User: What surface does this antibody Fv cover on its target, UPF0235 protein C0612_04695 from Thermodesulfobacteriota?

The target, possibly one domain of the protein: MKCIACLQDNTLALNVYVQPRASKNRVAGMHGNAIKICVTAPPVENSANEAVIHFIAKLLGVSKSSVSIKSGTQARNKKLIICNLALKEAQEALTRAL

The starting Fv: VH: EVQLVESGGGLVQPGGSLRLSCAASEFTISDYGMSWVRQAPGKGLEWVSVIYSGGDTFYADSVKGRFTISRDSSKNTLYLQMNSLRAEDTAVYYCARLPGYTPLAYWGQGTLVTVSS VL: DIQMTQPPSPLFASVGDRVTITCRASQSINSFLAWYQQKPGKAPKLLIYKADSLESGVPSRFSGSGSETEFTLTISSLQPDDFATYYCQQVDDDLHTFGQGTKVEIK

Folding the sequences together gives this model.
Amino acid sequence: MKCIACLQDNTLALNVYVQPRASKNRVAGMHGNAIKICVTAPPVENSANEAVIHFIAKLLGVSKSSVSIKSGTQARNKKLIICNLALKEAQEALTRAL
Amino acid sequence: EVQLVESGGGLVQPGGSLRLSCAASEFTISDYGMSWVRQAPGKGLEWVSVIYSGGDTFYADSVKGRFTISRDSSKNTLYLQMNSLRAEDTAVYYCARLPGYTPLAYWGQGTLVTVSS
Amino acid sequence: DIQMTQPPSPLFASVGDRVTITCRASQSINSFLAWYQQKPGKAPKLLIYKADSLESGVPSRFSGSGSETEFTLTISSLQPDDFATYYCQQVDDDLHTFGQGTKVEIK
Repeated sequence: MKCIACLQDNTLALNVYVQPRASKNRVAGMHGNAIKICVTAPPVENSANEAVIHFIAKLLGVSKSSVSIKSGTQARNKKLIICNLALKEAQEALTRAL
Repeated sequence: EVQLVESGGGLVQPGGSLRLSCAASEFTISDYGMSWVRQAPGKGLEWVSVIYSGGDTFYADSVKGRFTISRDSSKNTLYLQMNSLRAEDTAVYYCARLPGYTPLAYWGQGTLVTVSS
Repeated sequence: DIQMTQPPSPLFASVGDRVTITCRASQSINSFLAWYQQKPGKAPKLLIYKADSLESGVPSRFSGSGSETEFTLTISSLQPDDFATYYCQQVDDDLHTFGQGTKVEIK
């Protein structure tokens, strides 16, 4: 799965493409090497980043403290760091979401 | 195959304590979020508590301050320490694994706790 | 706390009926909703995850729909094996509350 990679034991990098101002928060397939996430929030505010963190944490079954944005806080293409989750689990959850 | 086996239920007086265990096989318990869910006789399901893989815990208001969820990775076992038990805590207690987007796909068989004077 | 409300139980139905069970959330839960079936003396069985996605091994007569606050489980043609109690559960926050359950009984 191209959007996610293991950095070290139970620490993952996830590429996300964020489509803002959607009618609801949801997974919308793939966008290149990123998983496409629709959010209702506006594209340039901390609320959009918090919405992405919340949505990804719940999709992956981890607490919000396990999800952070490494790069792209002001961009649609974001790289997230996911802690406390094995790659196999993340791939299963992403497969079920797609 | 993934298996979850609860134990430690029984009869206890109000104000007493019990510790429930949930032994896991075919997966490492600390790699997953784990939950306790209970069901009083003839009643609906009630979520009790969760421990996420990172160690964060959350509790239903009805049990907060009295119940503690924990795990022991060396024994691959989830626990629920239940203190200050009340009659309304009488239920079958299930443990369940959170496999990402489908939170309670794997369930144990349940263990009965009866709180009666 | 997010309250999950299922309308009156029991719901009486006959084999072959289309059965619709609703679940309402007290606030938006996006699509983070699961449906479970439970028969007496058994652990619950996951039917639907992500509000509308069928769990592996669940018969195709089961379907889920809805988002935000209003959700529906549908059984397109009720079978004898489907007389059971059905629960919705939200997992949008960290307090994974269940609905009260809806028991489907033979008419």

Expert: It covers the helical stretch from H54 to L59, the following G61 to S65, a second helical patch at E89, R96 and A97, and loop residues N25 and N84. Target residues have no prefix; H: and L: mark the heavy and light chains, each numbered sequentially. All structures and outcomes here are computed by a prediction model, with nothing measured in a lab.

User: The first step is H:Y52D/H:G54S/H:T102S. H:Y52 hydrogen-bonds to K58 and lies against G61, V62 and S63, H:G54 grazes N84, and H:T102 hydrogen-bonds to R96. What happens?

Expert: The variant is a far poorer predicted binder, with no reliable pose. Losing the tyrosine's broad surface may be costly, but the edits cannot be separated.

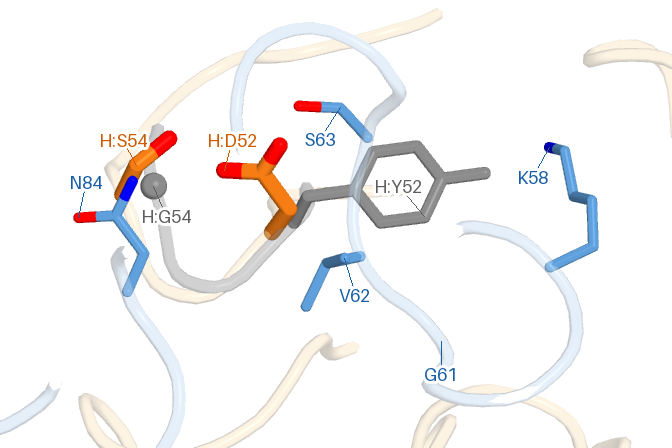
H:Y52D/H:G54S on the earlier pose near K58, S63 and N84, with old side chains gray, new ones orange and target residues blue. Here and below, any dashes link polar atoms that lie close in one sampled model; a bond that most other predictions lack is treated as absent in the text.

User: What about H:Y101W, where the tyrosine rests on L59 and A97?

Expert: It is predicted to impair binding greatly. Tryptophan keeps those contacts and adds F55, so the contacts don't explain the loss, though its bulk may fit badly.

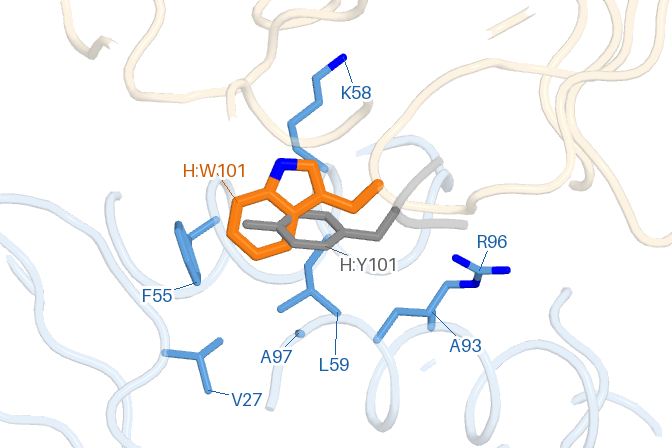
H:Y101W among F55, L59 and A97.

User: And H:S53Q/H:Y101I/L:S31E? H:S53 hydrogen-bonds to the N84 backbone, H:Y101 sits on L59 and A97, and L:S31 has no lasting contact.

Expert: This is a better predicted binder and becomes the working design. H:Q53 bonds to the G61 backbone and leans on N84, H:I101 keeps the tyrosine's partners, and L:E31 skims K24. L:F32 gains L59, while H:T102 loses its bond to R96. A smaller side chain at H:101 may let the hydrophobic surfaces settle together, but no single edit can take the credit.

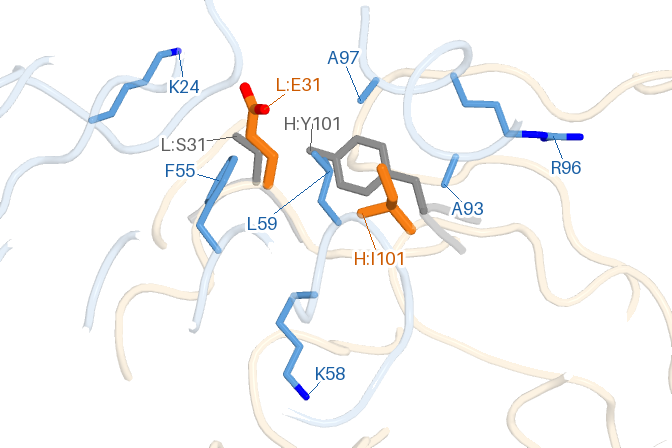
H:Y101I/L:S31E with K24, L59 and A97.

User: L:F32 now lies against F55, K58 and L59. What does L:F32M do?

Expert: Predicted binding is sharply impaired. Methionine keeps F55 and K58 but misses L59, and H:Q53 loses its bond to G61. A flexible chain probably covers this patch less well than a flat ring.

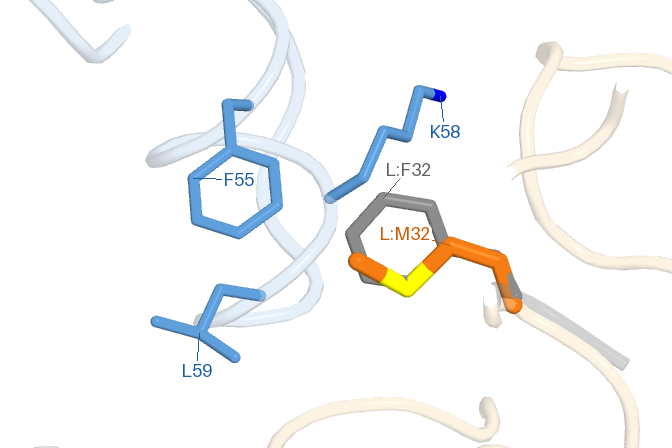
L:F32M beside F55, K58 and L59.

User: Next is H:D31E/H:Q53R/L:Y49F. H:D31 just reaches N10, H:Q53 contacts the G61 backbone and N84, and L:Y49 rests on R96.

Expert: Together they make a much poorer predicted binder. H:R53 forms a salt bridge with E89 and touches L85, while L:F49 stays on R96, joined by H:T102. However, H:E31 presses a like charge against E89, and H:Y32 loses its hydrogen bond there. Repulsion and lost bonds may outweigh the new bridge.

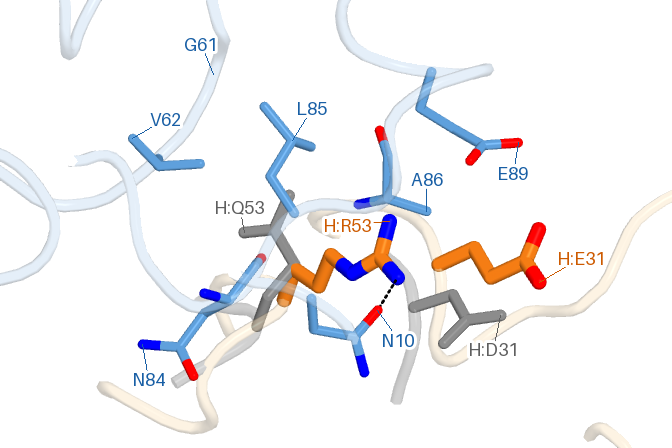
H:Q53R/H:D31E near N84, L85 and E89.

User: How does L:F32V fare, with valine replacing the ring on F55, K58 and L59?

Expert: It is predicted to impair binding severely, and the model cannot place the Fv with confidence. Valine is hydrophobic but probably too short to span the patch.

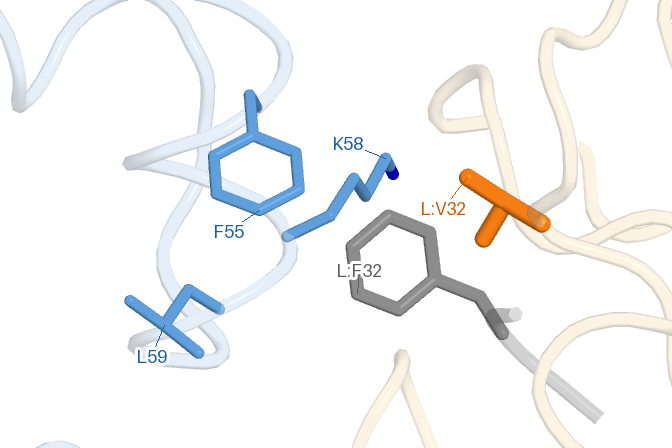
L:F32V with F55, K58 and L59.

User: Then L:F32Y/L:D93E? That changes the same ring, plus an aspartate whose backbone hydrogen-bonds to K58.

Expert: The result is a far poorer predicted binder without a dependable pose. The added hydroxyl may suit the greasy patch badly, or the longer acid may disturb CDR-L3.

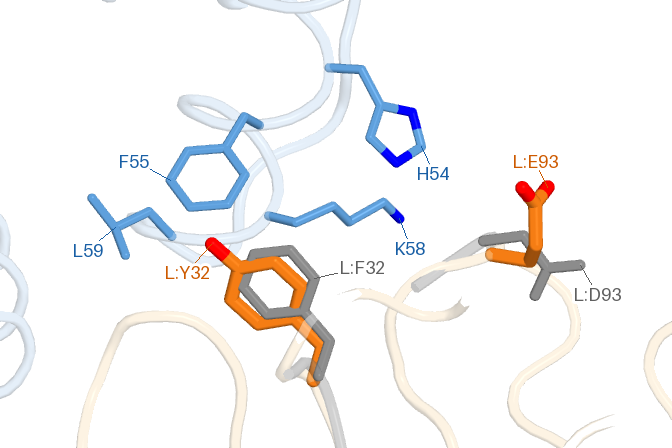
L:F32Y/L:D93E on the earlier pose near F55, K58 and L59.

User: Consider H:D56G/L:D92Y. H:D56 hydrogen-bonds to S63 and S65, and L:D92 bonds to H54 through both backbone and side chain.

Expert: Predicted binding suffers heavily, and no trustworthy pose emerges. Both edits remove carboxylates that accept hydrogen bonds, so either could be responsible.

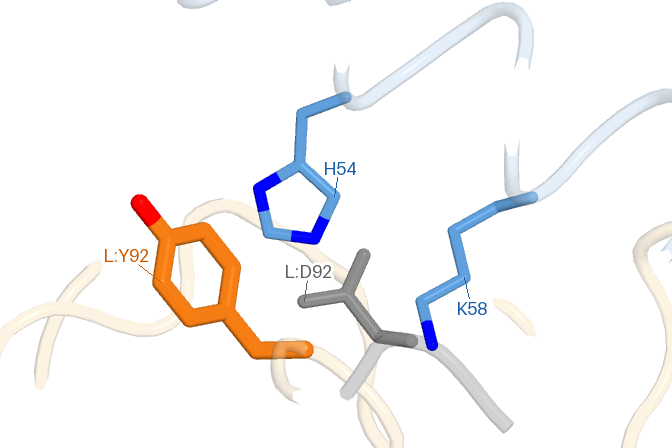
L:D92Y beside H54 and K58.

User: What about H:P103D/L:Y49V? H:P103 has no consistent target contact, and L:Y49 lies against R96.

Expert: The pair is predicted to improve binding and joins the working design. L:V49 only brushes R96, which now hydrogen-bonds to L:S53, so removing the ring may free the arginine to find a polar partner. Other changes don't explain a gain: H:D103 sits near the like-charged E89, H:Y52 leaves G61, H:I101 leaves A97, and L:D93 loses its backbone bond to K58. Neither edit is tested alone.

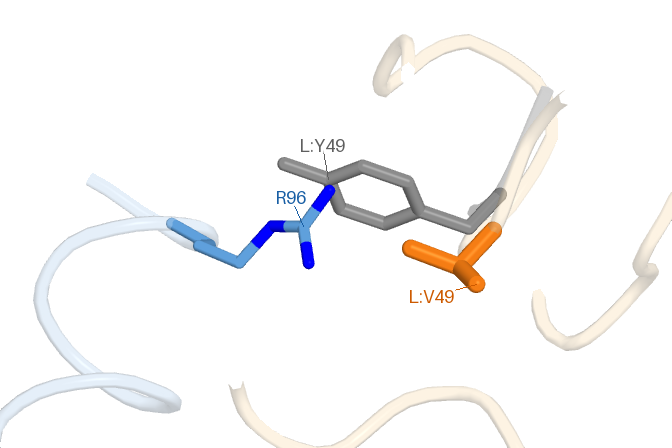
L:Y49V next to R96.

User: Now H:T102H/L:F32W. In the working design, H:T102 hydrogen-bonds to E89 and E92, and L:F32 still covers F55, K58 and L59.

Expert: This variant is a much poorer predicted binder. Tryptophan keeps the ring's partners, but H:H102 trades the glutamates for contact with A93. L:E31 gains a bond to N25 and L:D52 a salt bridge with K24, while hydrogen bonds from H:Y52 to K58, L:N30 to N25 and L:S53 to R96 disappear. The larger side chains may shift the whole interface.

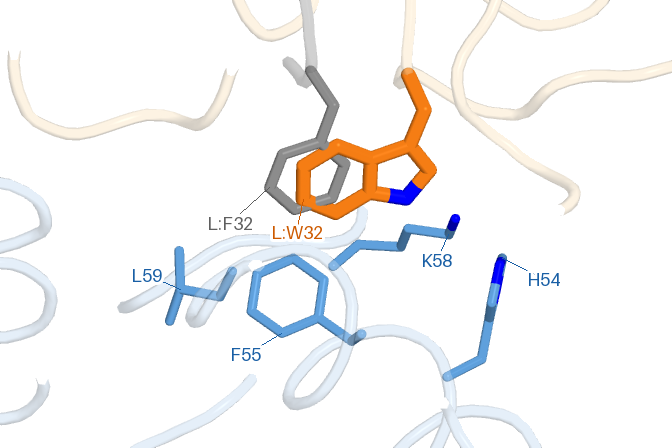
L:F32W against H54, F55, K58 and L59.

User: What does L:F32M do in this newer background, where the ring meets the same residues?

Expert: Again it is predicted to impair binding greatly, this time leaving no reliable pose. The preference for phenylalanine appears to hold in both backgrounds.

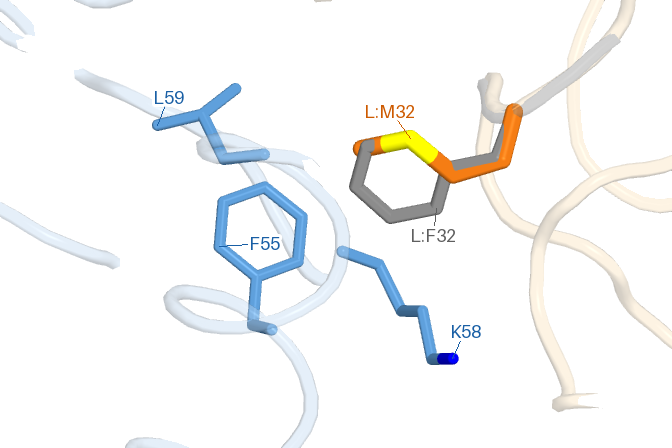
L:F32M on the earlier pose with F55, K58 and L59.

User: And L:N30R/L:L54W/L:D93E? L:N30 hydrogen-bonds to N25 and touches F55, while L:L54 grazes R96 and L:D93 grazes K58.

Expert: They give a far poorer predicted binder whose placement is uncertain. L:N30 has the most contact to lose, and arginine may be unwelcome near K58, but all three side chains grow and any could interfere.

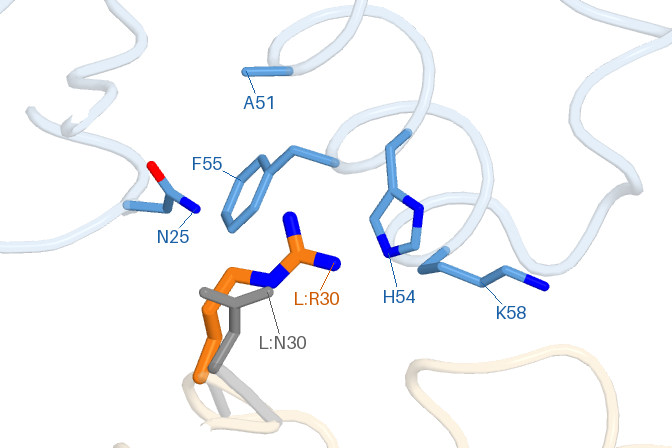
L:N30R on the earlier pose near N25, F55 and K58.

User: How about L:N30S/L:K50T, changing that asparagine on N25 and F55 along with a lysine that rests on A97?

Expert: Binding is predicted to be greatly impaired, with no convincing pose. Both replacements are shorter and may fall short of the target.

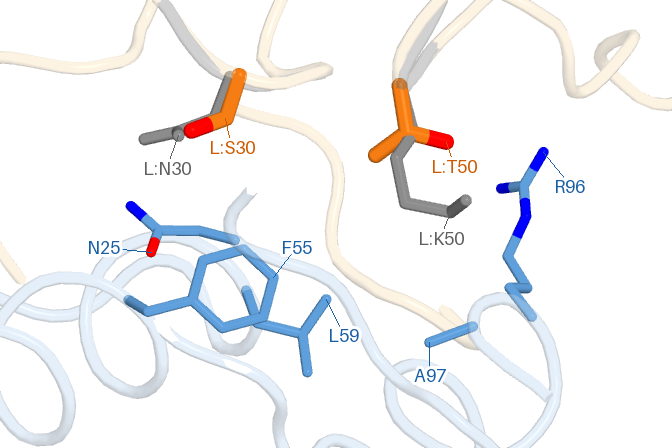
L:N30S/L:K50T on the earlier pose with N25, F55, R96 and A97.

User: Next is H:D56S/L:S53D. H:D56 bonds to S63 and S65, and L:S53 to R96.

Expert: This is a much poorer predicted binder, and its pose is unresolved. An aspartate near R96 looks attractive on charge, but it may fit badly, or serine at H:56 may fail to hold the target's serines.

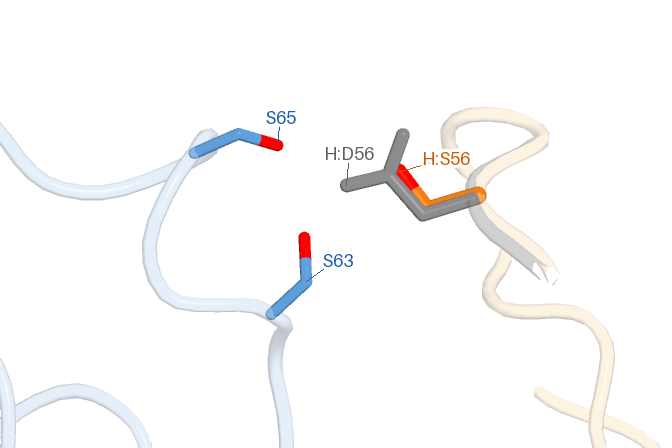
H:D56S on the earlier pose beside S63 and S65.

User: What of H:Y52F/H:I101Y/L:N30T? H:Y52 bonds to K58 and lies on V62 and S63, H:I101 now touches L60, G61 and E89, and L:N30 meets N25 and F55.

Expert: The combination is predicted to impair binding by a wide margin. H:F52 keeps V62 and S63 but lacks the hydroxyl for K58. H:Y101 lies on F55 and L59, L:T30 makes no steady contact, and L:S53 loses R96. The missing hydrogen bonds are a plausible cause, as is the renewed bulk at H:101.

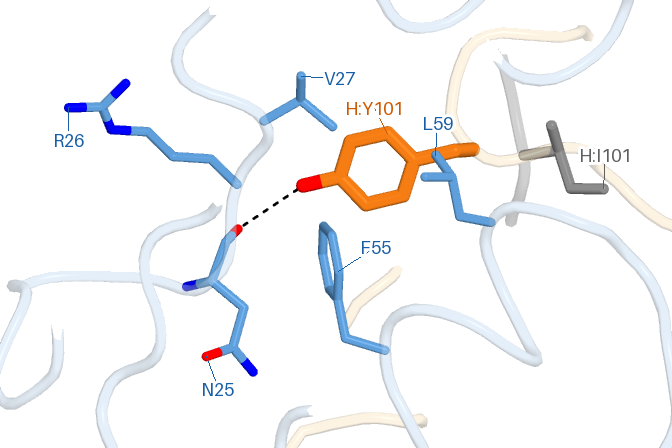
H:I101Y near F55 and L59, with the old binder laid onto the new pose.

User: And H:G54N, where the glycine only skims N84?

Expert: It yields a better predicted binder and is kept. The asparagine hydrogen-bonds to S65 and S66 and rests on N84. Its amide can both donate and accept hydrogen bonds, which likely suits this polar edge.

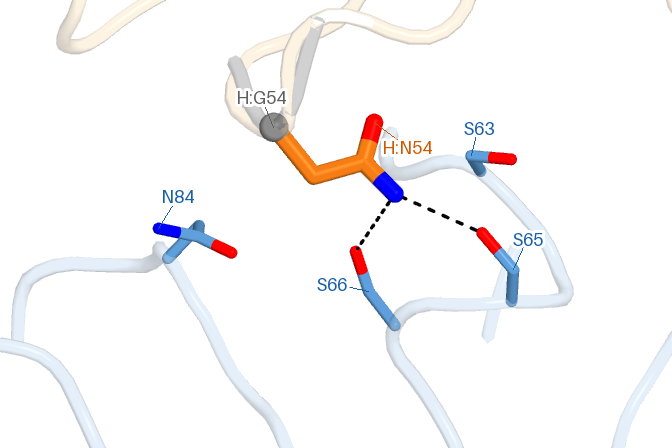
H:G54N with S65, S66 and N84.

User: Which design is best overall, and what does this target want?

Expert: The best carries H:S53Q/H:G54N/H:Y101I/H:P103D/L:S31E/L:Y49V. It is a far better predicted binder than the start, with a confidently modelled interface.

Its sequence: VH: EVQLVESGGGLVQPGGSLRLSCAASEFTISDYGMSWVRQAPGKGLEWVSVIYQNGDTFYADSVKGRFTISRDSSKNTLYLQMNSLRAEDTAVYYCARLPGITDLAYWGQGTLVTVSS VL: DIQMTQPPSPLFASVGDRVTITCRASQSINEFLAWYQQKPGKAPKLLIVKADSLESGVPSRFSGSGSETEFTLTISSLQPDDFATYYCQQVDDDLHTFGQGTKVEIK

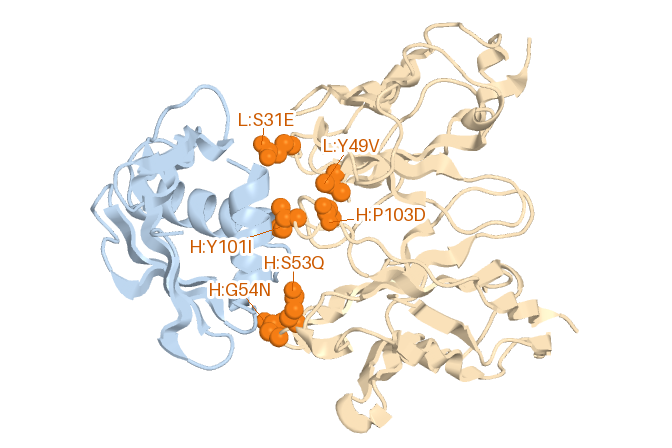
The final complex, with the target pale blue, the binder pale orange and side chains changed from the start as orange spheres.

The predictions favor phenylalanine at L:32 over F55, K58 and L59, with the H:Y52 hydroxyl and the L:D94 carboxylate holding K58. They favor polar CDR-H2 side chains: H:Q53 for the G61 backbone, and H:N54 and H:D56 for S63, S65 and S66. Hydrogen bonds from L:N30 to N25, L:D92 to H54 and H:Y32 to E89 complete the rim, while R96 pairs with L:S53 and L:E55 beside a small L:V49.

They disfavor methionine or valine at L:32 and tryptophan at H:101, where the best design has isoleucine. Replacing H:Y52, H:D56 or L:N30 also looks risky, although that evidence comes only from combined edits.